User: A phenylalanine on one of the target's helices meets two loops of my nanobody, with an arginine just along the same helix. The target is a DUF7053 domain-containing protein from Mycosphaerellales.

Target sequence: MGRSHIVHITPVPAGISREAAVARLHDHVAMMQLNPLIVRHELCDAPPAATKDEAELATWYSITDVINYLPGGIAKGEVSYKACFYNLSNGIQTHVFAPAGVDIKSRWSIGGNEPGESREPSELGVDKPKEGLYIKEEIELKCNMLMGAFVKRNLQNSHREVHDKIISMAAELQEKLKSALGIESHAAERPQSDDNLIKSEP

Starting nanobody: QVQLVESGGGLVQAGGSLRLSCVVSGSVISGYLFGWYRQAPGKQRELVAAIDDDGDPNYVDSVKGRFTISKDNAKKTVYLQMNSLKPEDTADYFCNLLIFGGHIYEVWGQGTQVTVSS

Here is the predicted structure of the unmutated complex.
Amino acid sequence: MGRSHIVHITPVPAGISREAAVARLHDHVAMMQLNPLIVRHELCDAPPAATKDEAELATWYSITDVINYLPGGIAKGEVSYKACFYNLSNGIQTHVFAPAGVDIKSRWSIGGNEPGESREPSELGVDKPKEGLYIKEEIELKCNMLMGAFVKRNLQNSHREVHDKIISMAAELQEKLKSALGIESHAAERPQSDDNLIKSEP
Amino acid sequence: QVQLVESGGGLVQAGGSLRLSCVVSGSVISGYLFGWYRQAPGKQRELVAAIDDDGDPNYVDSVKGRFTISKDNAKKTVYLQMNSLKPEDTADYFCNLLIFGGHIYEVWGQGTQVTVSS
Repeated sequence: MGRSHIVHITPVPAGISREAAVARLHDHVAMMQLNPLIVRHELCDAPPAATKDEAELATWYSITDVINYLPGGIAKGEVSYKACFYNLSNGIQTHVFAPAGVDIKSRWSIGGNEPGESREPSELGVDKPKEGLYIKEEIELKCNMLMGAFVKRNLQNSHREVHDKIISMAAELQEKLKSALGIESHAAERPQSDDNLIKSEP
Repeated sequence: QVQLVESGGGLVQAGGSLRLSCVVSGSVISGYLFGWYRQAPGKQRELVAAIDDDGDPNYVDSVKGRFTISKDNAKKTVYLQMNSLKPEDTADYFCNLLIFGGHIYEVWGQGTQVTVSS
């Protein structure tokens, strides 16, 4: 079994609060649905490989993806795997027992400074924003050594899209709260709600 | 859909050579890893050689220097050249495709038997 440690940091745009960002990380269903192939999830018992703390403290789900073997969905396969979610005050820990024996432990956190907060200490070798909030994703990857570079590269290549989706969901929550409060306080202002625009969905 | 079909197994004397082939049908985009697994009787299936979509090979120590994984994109075929075969290499050999497309999943071939006689 090979081990790799990966750290991804993505700035959070101004206007999104720490509370909204953390709330999106705490939404287990939203986090699972970052995988577009998921078709269902169910609460379940921890697998035998779980640590005692994971079994006792975390929430476990059985997650099912659909794989299409033939065009048009004529023949489909399902694959199920288990993952746990454990909320932290500033983020979330996850552990995914992915297919092919790939073991992914992640710690997600919202770091950085909003105006008026104490500045975070600098860290040598860590390129993080000097101002504003950021998402930090720390991954411990365990898998067969012959797969390690492939899985690591693909996690690195896909992380920005994943972080952007989380940021988008946090922005939507922030706007929903702001619009509700703004409607009560600023009824005369002109909120121009266009559509939707484009939601980031194919 | 992607399917994998292996061939090239058989009986060979120790010190001999075989080349396994795995023909890939269907479309495979970027983000994949081919692997050759083997399973000896009474043992767990083990990954012994892998090659990614960039063509970078990797091997377990027990076959390094004797086995070569390669691919021919025009023929949609993955090969395992096995040289200096030992009785310990006797196993069913399976072609595997690992795909990373927002999630991880595998496709398996049916396998081909390799027997190395002493």

How do they fit together?

Advisor: All structures and binding outcomes here are predictions from a modelled interface, not measurements. Numbering runs sequentially along each chain, without an antibody scheme. That phenylalanine, F150, lies against the binder's L33, L98 and F100. The arginine, R153, forms salt bridges with D52, D53 and D54 of CDR2. Binder framework residues cover target L146, while CDR3 reaches target L37, I67 and P99.

User: Binder G102, in CDR3, grazes target N35. Does G102L increase binding, decrease it or leave it unchanged?

Advisor: Predicted binding decreases sharply, and the model cannot place this variant reliably. This version of the loop may need glycine's flexibility or small size. The starting design remains the running best.

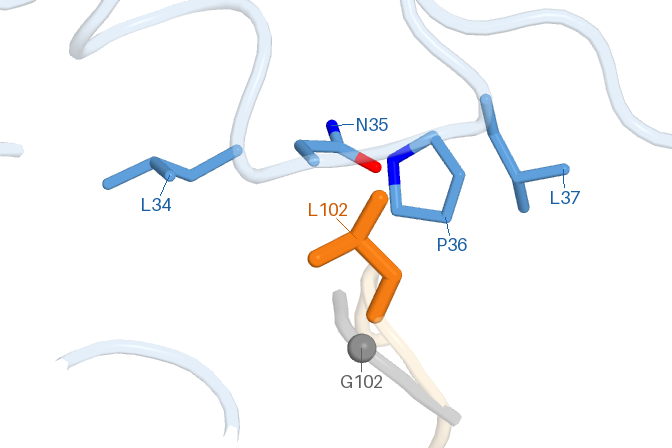
G102L laid onto the earlier design's pose near target N35, P36 and L37, with the old side chain gray, the new one orange and target residues blue. Only one of the repeated predictions is pictured each time, with dashes for its possible hydrogen bonds; the description keeps to bonds found in a majority of the models.

User: Neighbouring G101 has no consistent target contact. How does G101K alter recognition?

Advisor: Predicted recognition improves, making this the running best. The lysine rests against target L37, and binder Y105 gains contacts with L37 and D65, including a hydrogen bond to D65. Replacing glycine may help settle the loop.

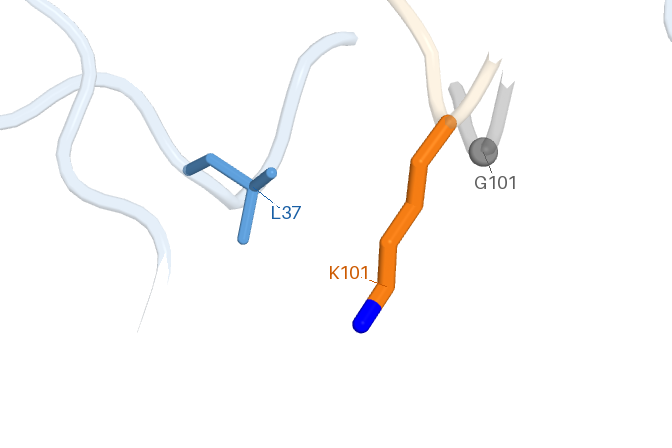
G101K beside target L37.

User: In CDR1, G31 skims target F150 and N154. In CDR3, H103 now touches target Y81, while Y105 contacts L37, D65, I67 and V79. Do G31S, H103S and Y105F together do anything to binding?

Advisor: Yes, they are predicted to strengthen it, and all three carry forward. S31 meets F150 and hydrogen-bonds to N154. F105 loses tyrosine's hydrogen bond to D65 but keeps its neighbours and adds V66, while S103 now bonds to D65. Serine may handle the polar partner while phenylalanine suits the greasy strand surface, though no substitution can be credited alone.

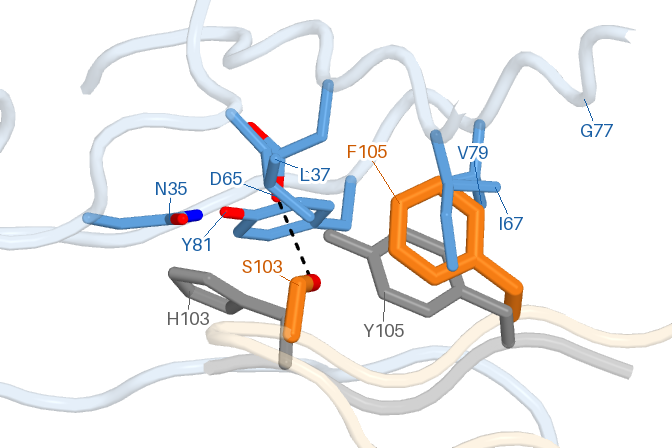
Y105F and H103S among target L37, D65, I67, V79 and Y81.

User: G102 still only brushes target N35. With G102L in this background, how does the binder compare with the running best?

Advisor: It is predicted to bind comparably and is not kept. Leucine contacts target N35 and P36, and binder S103 gains a hydrogen bond to N35. The substitution that was so damaging earlier is now tolerated, perhaps because the intervening changes support the loop.

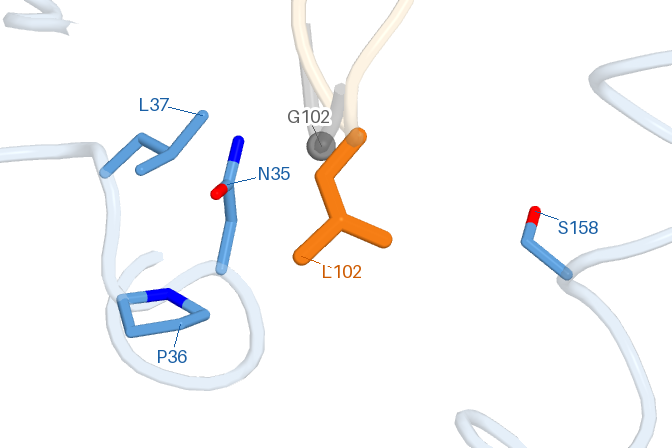
G102L near target N35, P36 and L37.

User: In CDR2, A50 grazes target L146 and N58 leans on it. In CDR3, I104 touches target P99 and V102, and F105 covers the strand patch around I67. Do A50L, N58Y, I104G and F105H hurt or help?

Advisor: They hurt predicted binding badly, leaving no dependable arrangement. Larger residues might crowd L146, glycine might loosen CDR3, and histidine is more polar than phenylalanine, but these possibilities cannot be separated.

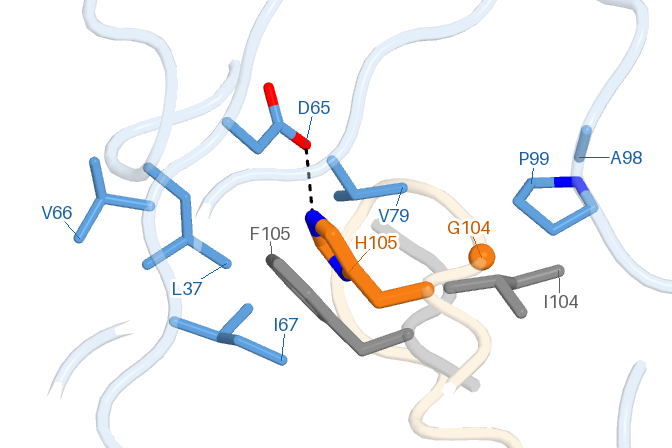
F105H and I104G near target L37, D65, I67, V79 and P99.

User: Binder Y32 in CDR1 brushes target F150, Y59 in CDR2 brushes L146, and F100 lies against F150, N154 and L155. How would you classify Y32R, Y59H and F100R together?

Advisor: Expected binding is greatly decreased, and the docking is uncertain. One plausible cause is exchanging an aromatic ring for a charge beside hydrophobic F150 and L155, although F100R is not isolated.

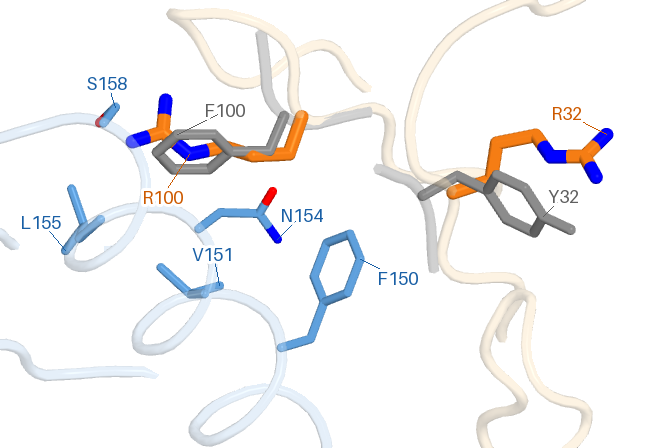
F100R and Y32R near target F150, N154 and L155.

User: E106, in CDR3, rests on target A100. What does E106Y do to recognition?

Advisor: Modelled recognition worsens, so glutamate stays. Tyrosine contacts target P99 instead, and the backbone of binder G102 gains a hydrogen bond to N35. These contacts do not explain the decline.

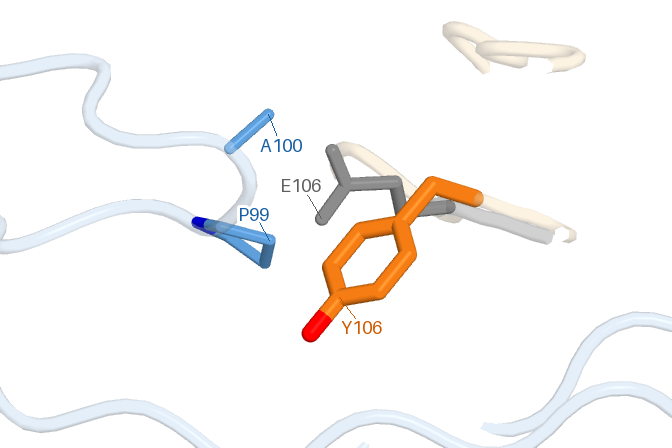
E106Y beside target P99 and A100.

User: Given Y32's faint contact with target F150, does Y32L alone do anything?

Advisor: Not really, it is predicted to be neutral and is not adopted. Leucine touches F150 just as lightly, suggesting the ring is dispensable. Binder D53 loses its salt bridge to R153, and L98 its contact with F150, without evident cost.

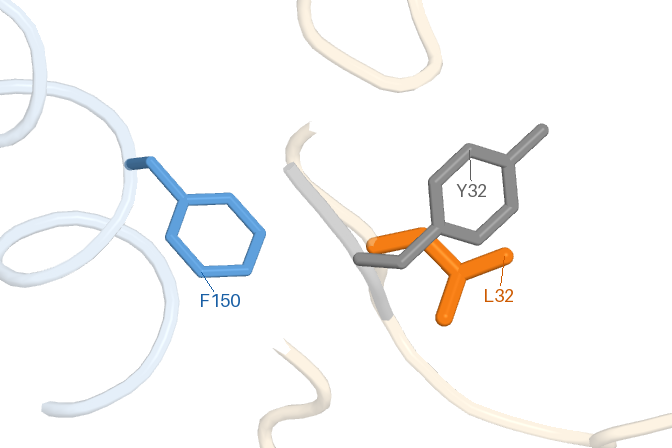
Y32L beside target F150.

User: Binder D53 pairs with target R153, L98 touches M147 and F150, and K101 touches L37 and I67. After D53V, L98G and K101W, how does binding compare?

Advisor: It is computed to be far worse than the running best, with no trustworthy placement. Together they remove a charge, strip away a hydrophobic side chain and add a bulky ring. A cavity or crowding could be responsible, but the culprit is unresolved.

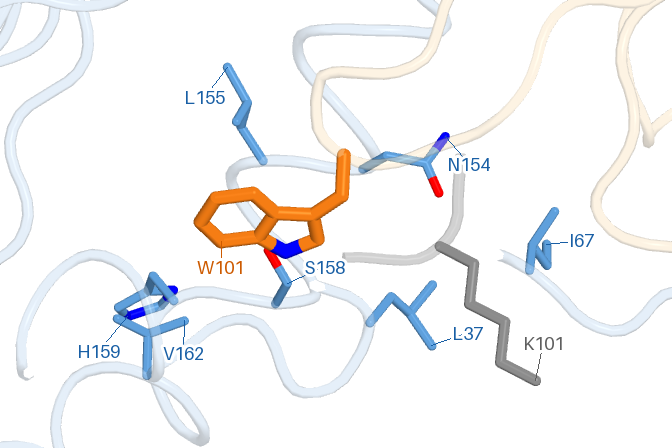
K101W laid onto the earlier design's pose near target L37, I67, L155 and H159.

User: Binder I104 sits against target P99 and V102. Does I104A hurt or help?

Advisor: Neither, by prediction, so isoleucine stays. Alanine keeps P99 but loses V102. Binder S31 and S103 lose their hydrogen bonds, while F100 gains target V151 and S103 gains Y81. A large side chain seems unnecessary here, perhaps because neighbouring contacts adjust.

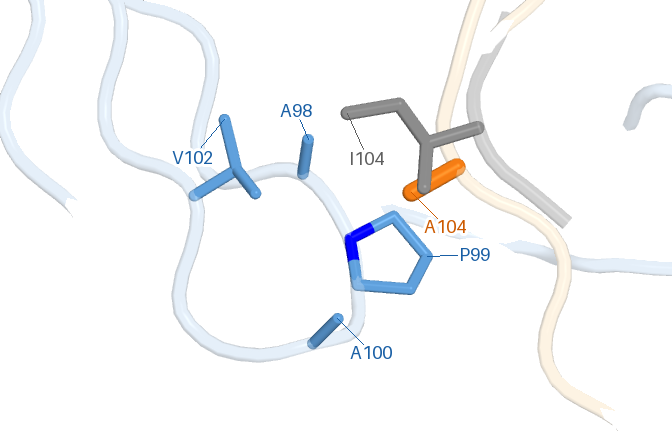
I104A near target P99 and V102.

User: K101 lies along target L37 and I67. With K101S, is binding increased, decreased or unchanged?

Advisor: It is essentially unchanged in the model, and lysine is retained. Serine only skims those residues, while the binder's G102 backbone and S103 gain hydrogen bonds to N35. These may compensate, or lysine's earlier benefit may have come largely from replacing glycine.

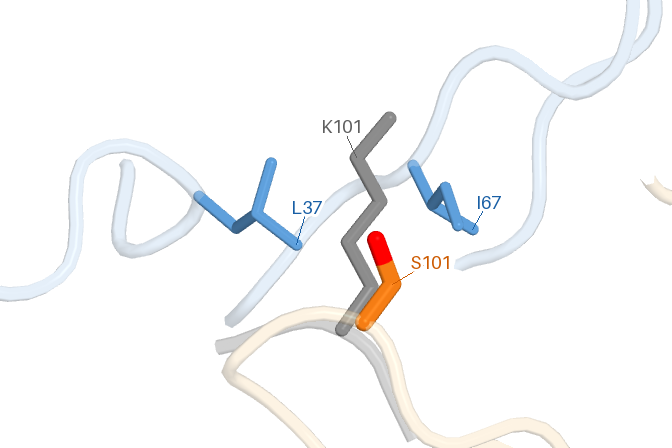
K101S near target L37 and I67.

User: L33, in CDR1, contacts target M147 and F150. How does L33F affect recognition?

Advisor: Predicted recognition is about the same, so leucine stays. The ring keeps both contacts and adds L146, which binder A50 also meets. However, binder L47 loses M147 and L98 loses F150, so the extra bulk appears merely to redistribute hydrophobic packing.

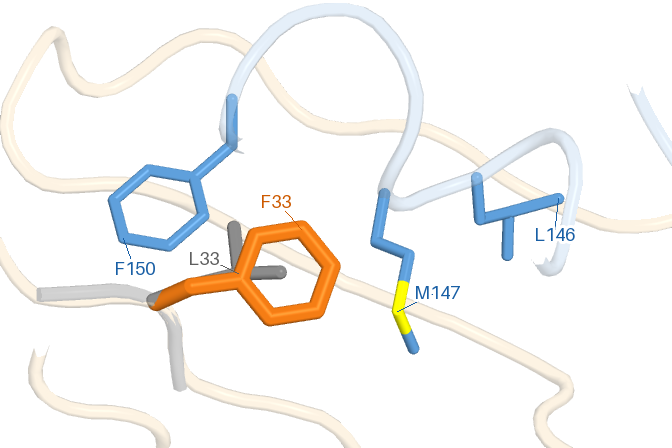
L33F against target L146, M147 and F150.

User: Back at G102, with its light touch on target N35, does G102I make a difference?

Advisor: Yes, it weakens predicted binding and is dropped. Isoleucine contacts N35 and P36, and binder S103 bonds to N35, just as with the tolerated leucine. Contacts cannot explain the difference, but isoleucine's branching close to the backbone may strain the loop.

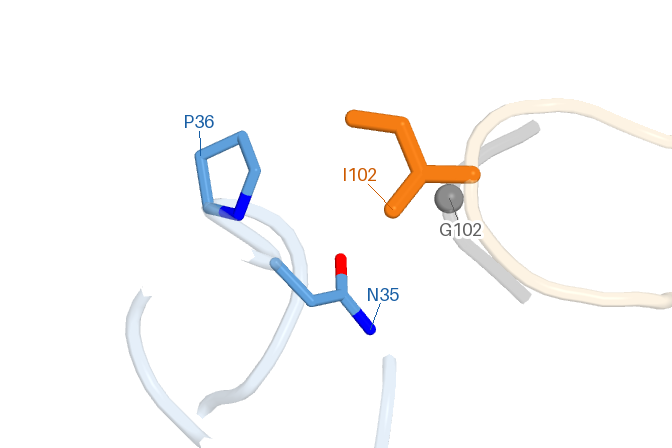
G102I beside target N35 and P36.

User: Binder D54 now only grazes target R153, as G102 does N35. F100 contacts F150, N154 and L155, and S103 bonds to D65. How does a variant with D54Y, F100Y, G102F and S103G compare?

Advisor: It is expected to bind comparably, leaving the running best in place. Y54 lies against R153, and F102 meets P36 and L37. Y100 keeps F150 and N154 but loses L155, while G103 gives up the D65 bond. Gains and losses may cancel.

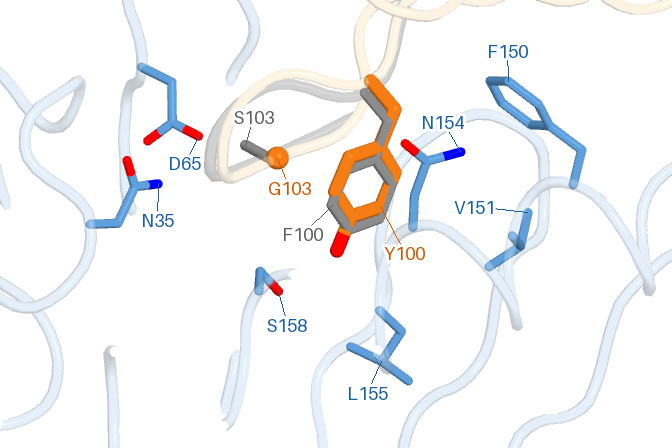
F100Y and S103G near target D65, F150, N154 and L155.

User: Binder Y32 and Y59 skim target F150 and L146 respectively, S103 bonds to D65, and I104 touches P99 and V102. Would Y32S, Y59R, S103Y and I104P hurt or help?

Advisor: They hurt considerably in the prediction. S32 and R59 remain marginal. Y103 trades D65 for the target's N35, Y81, V96 and I104, while P104 keeps only V102. Binder K101 loses I67, and F105 loses V66. A bulky ring beside a rigid proline may distort CDR3, though neither is tested alone.

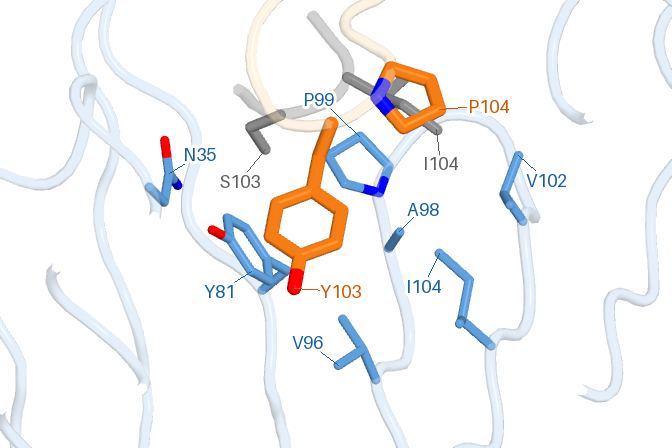
S103Y and I104P among target N35, Y81, V96, P99 and V102.

User: Binder L33 contacts target M147 and F150, D52 pairs with R153, and F105 spans L37, D65, V66, I67 and V79. How do you classify L33E, D52K and F105E?

Advisor: Predicted binding decreases steeply, and no reliable complex emerges. All three look chemically unfavorable: two put carboxylates against hydrophobic surfaces, one of them beside acidic D65, and lysine would face positive R153. Their individual costs are unknown.

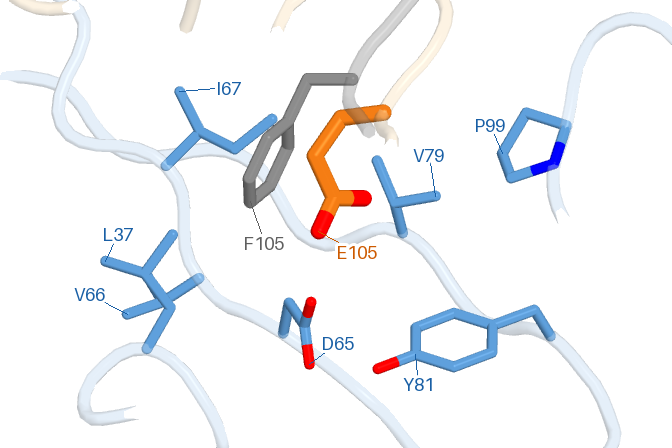
F105E near target L37, D65, I67 and V79.

User: In CDR1, V28 has no regular target contact and S30 brushes I67. D54 grazes target R153, and L98 touches M147 and F150. How do V28I, S30G, D54L and L98V alter recognition?

Advisor: Recognition is predicted to improve, and this becomes the running best. L54 lies against R153, plausibly along its hydrocarbon stem, and V98 contacts target A100 instead of the helix. I28 and G30 make no consistent contact, but binder I29 gains target Y69, and the G102 backbone and S103 bond to N35. The gain belongs to the group and may partly reflect loop adjustments.

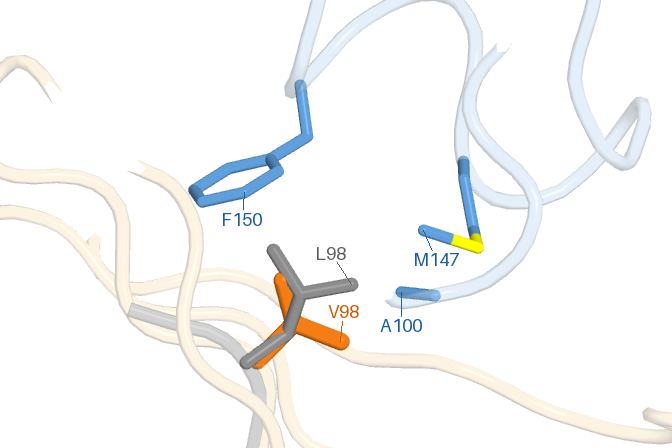
L98V near target A100, M147 and F150.

User: Which design comes out best overall?

Advisor: That one, which has a confidently modelled interface and is predicted to bind far better than the start. It carries V28I, S30G, G31S, D54L, L98V, G101K, H103S and Y105F.

Final sequence: QVQLVESGGGLVQAGGSLRLSCVVSGSIIGSYLFGWYRQAPGKQRELVAAIDDLGDPNYVDSVKGRFTISKDNAKKTVYLQMNSLKPEDTADYFCNLVIFKGSIFEVWGQGTQVTVSS

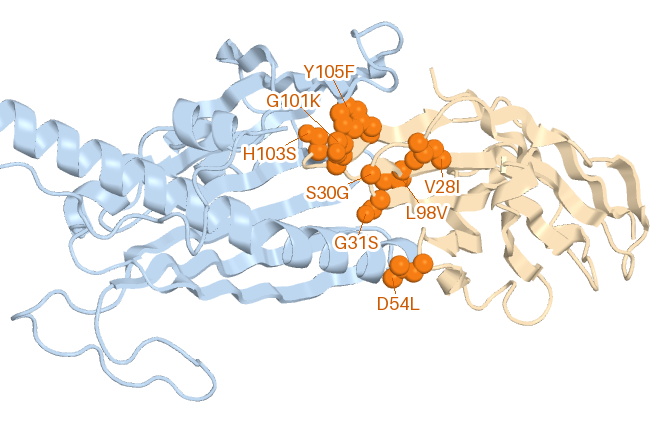
The final complex, with the target pale blue, the binder pale orange and side chains that differ from the start as orange spheres.

User: What does this target want from a binder?

Advisor: The predictions favor hydrophobic cover on two surfaces. Binder L33, L47 and F100 meet the helical face of L146, M147, F150 and L155, while F105 covers target L37, V66, I67 and V79. Polar partners border these patches: binder D52 and D53 pair with R153, S31 bonds to N154, and S103 bonds to D65 and N35. Position 54 need not be acidic, and binder positions 32, 101 and 104 tolerate smaller side chains.

The predictions disfavor isoleucine at binder 102 and tyrosine at 106, and leucine at 102 is tolerated only after other changes. With less certainty, since the evidence comes from combined substitutions, they argue against charges at 33, 100 or 105, a positive residue at 52, and tyrosine at 103 beside proline at 104.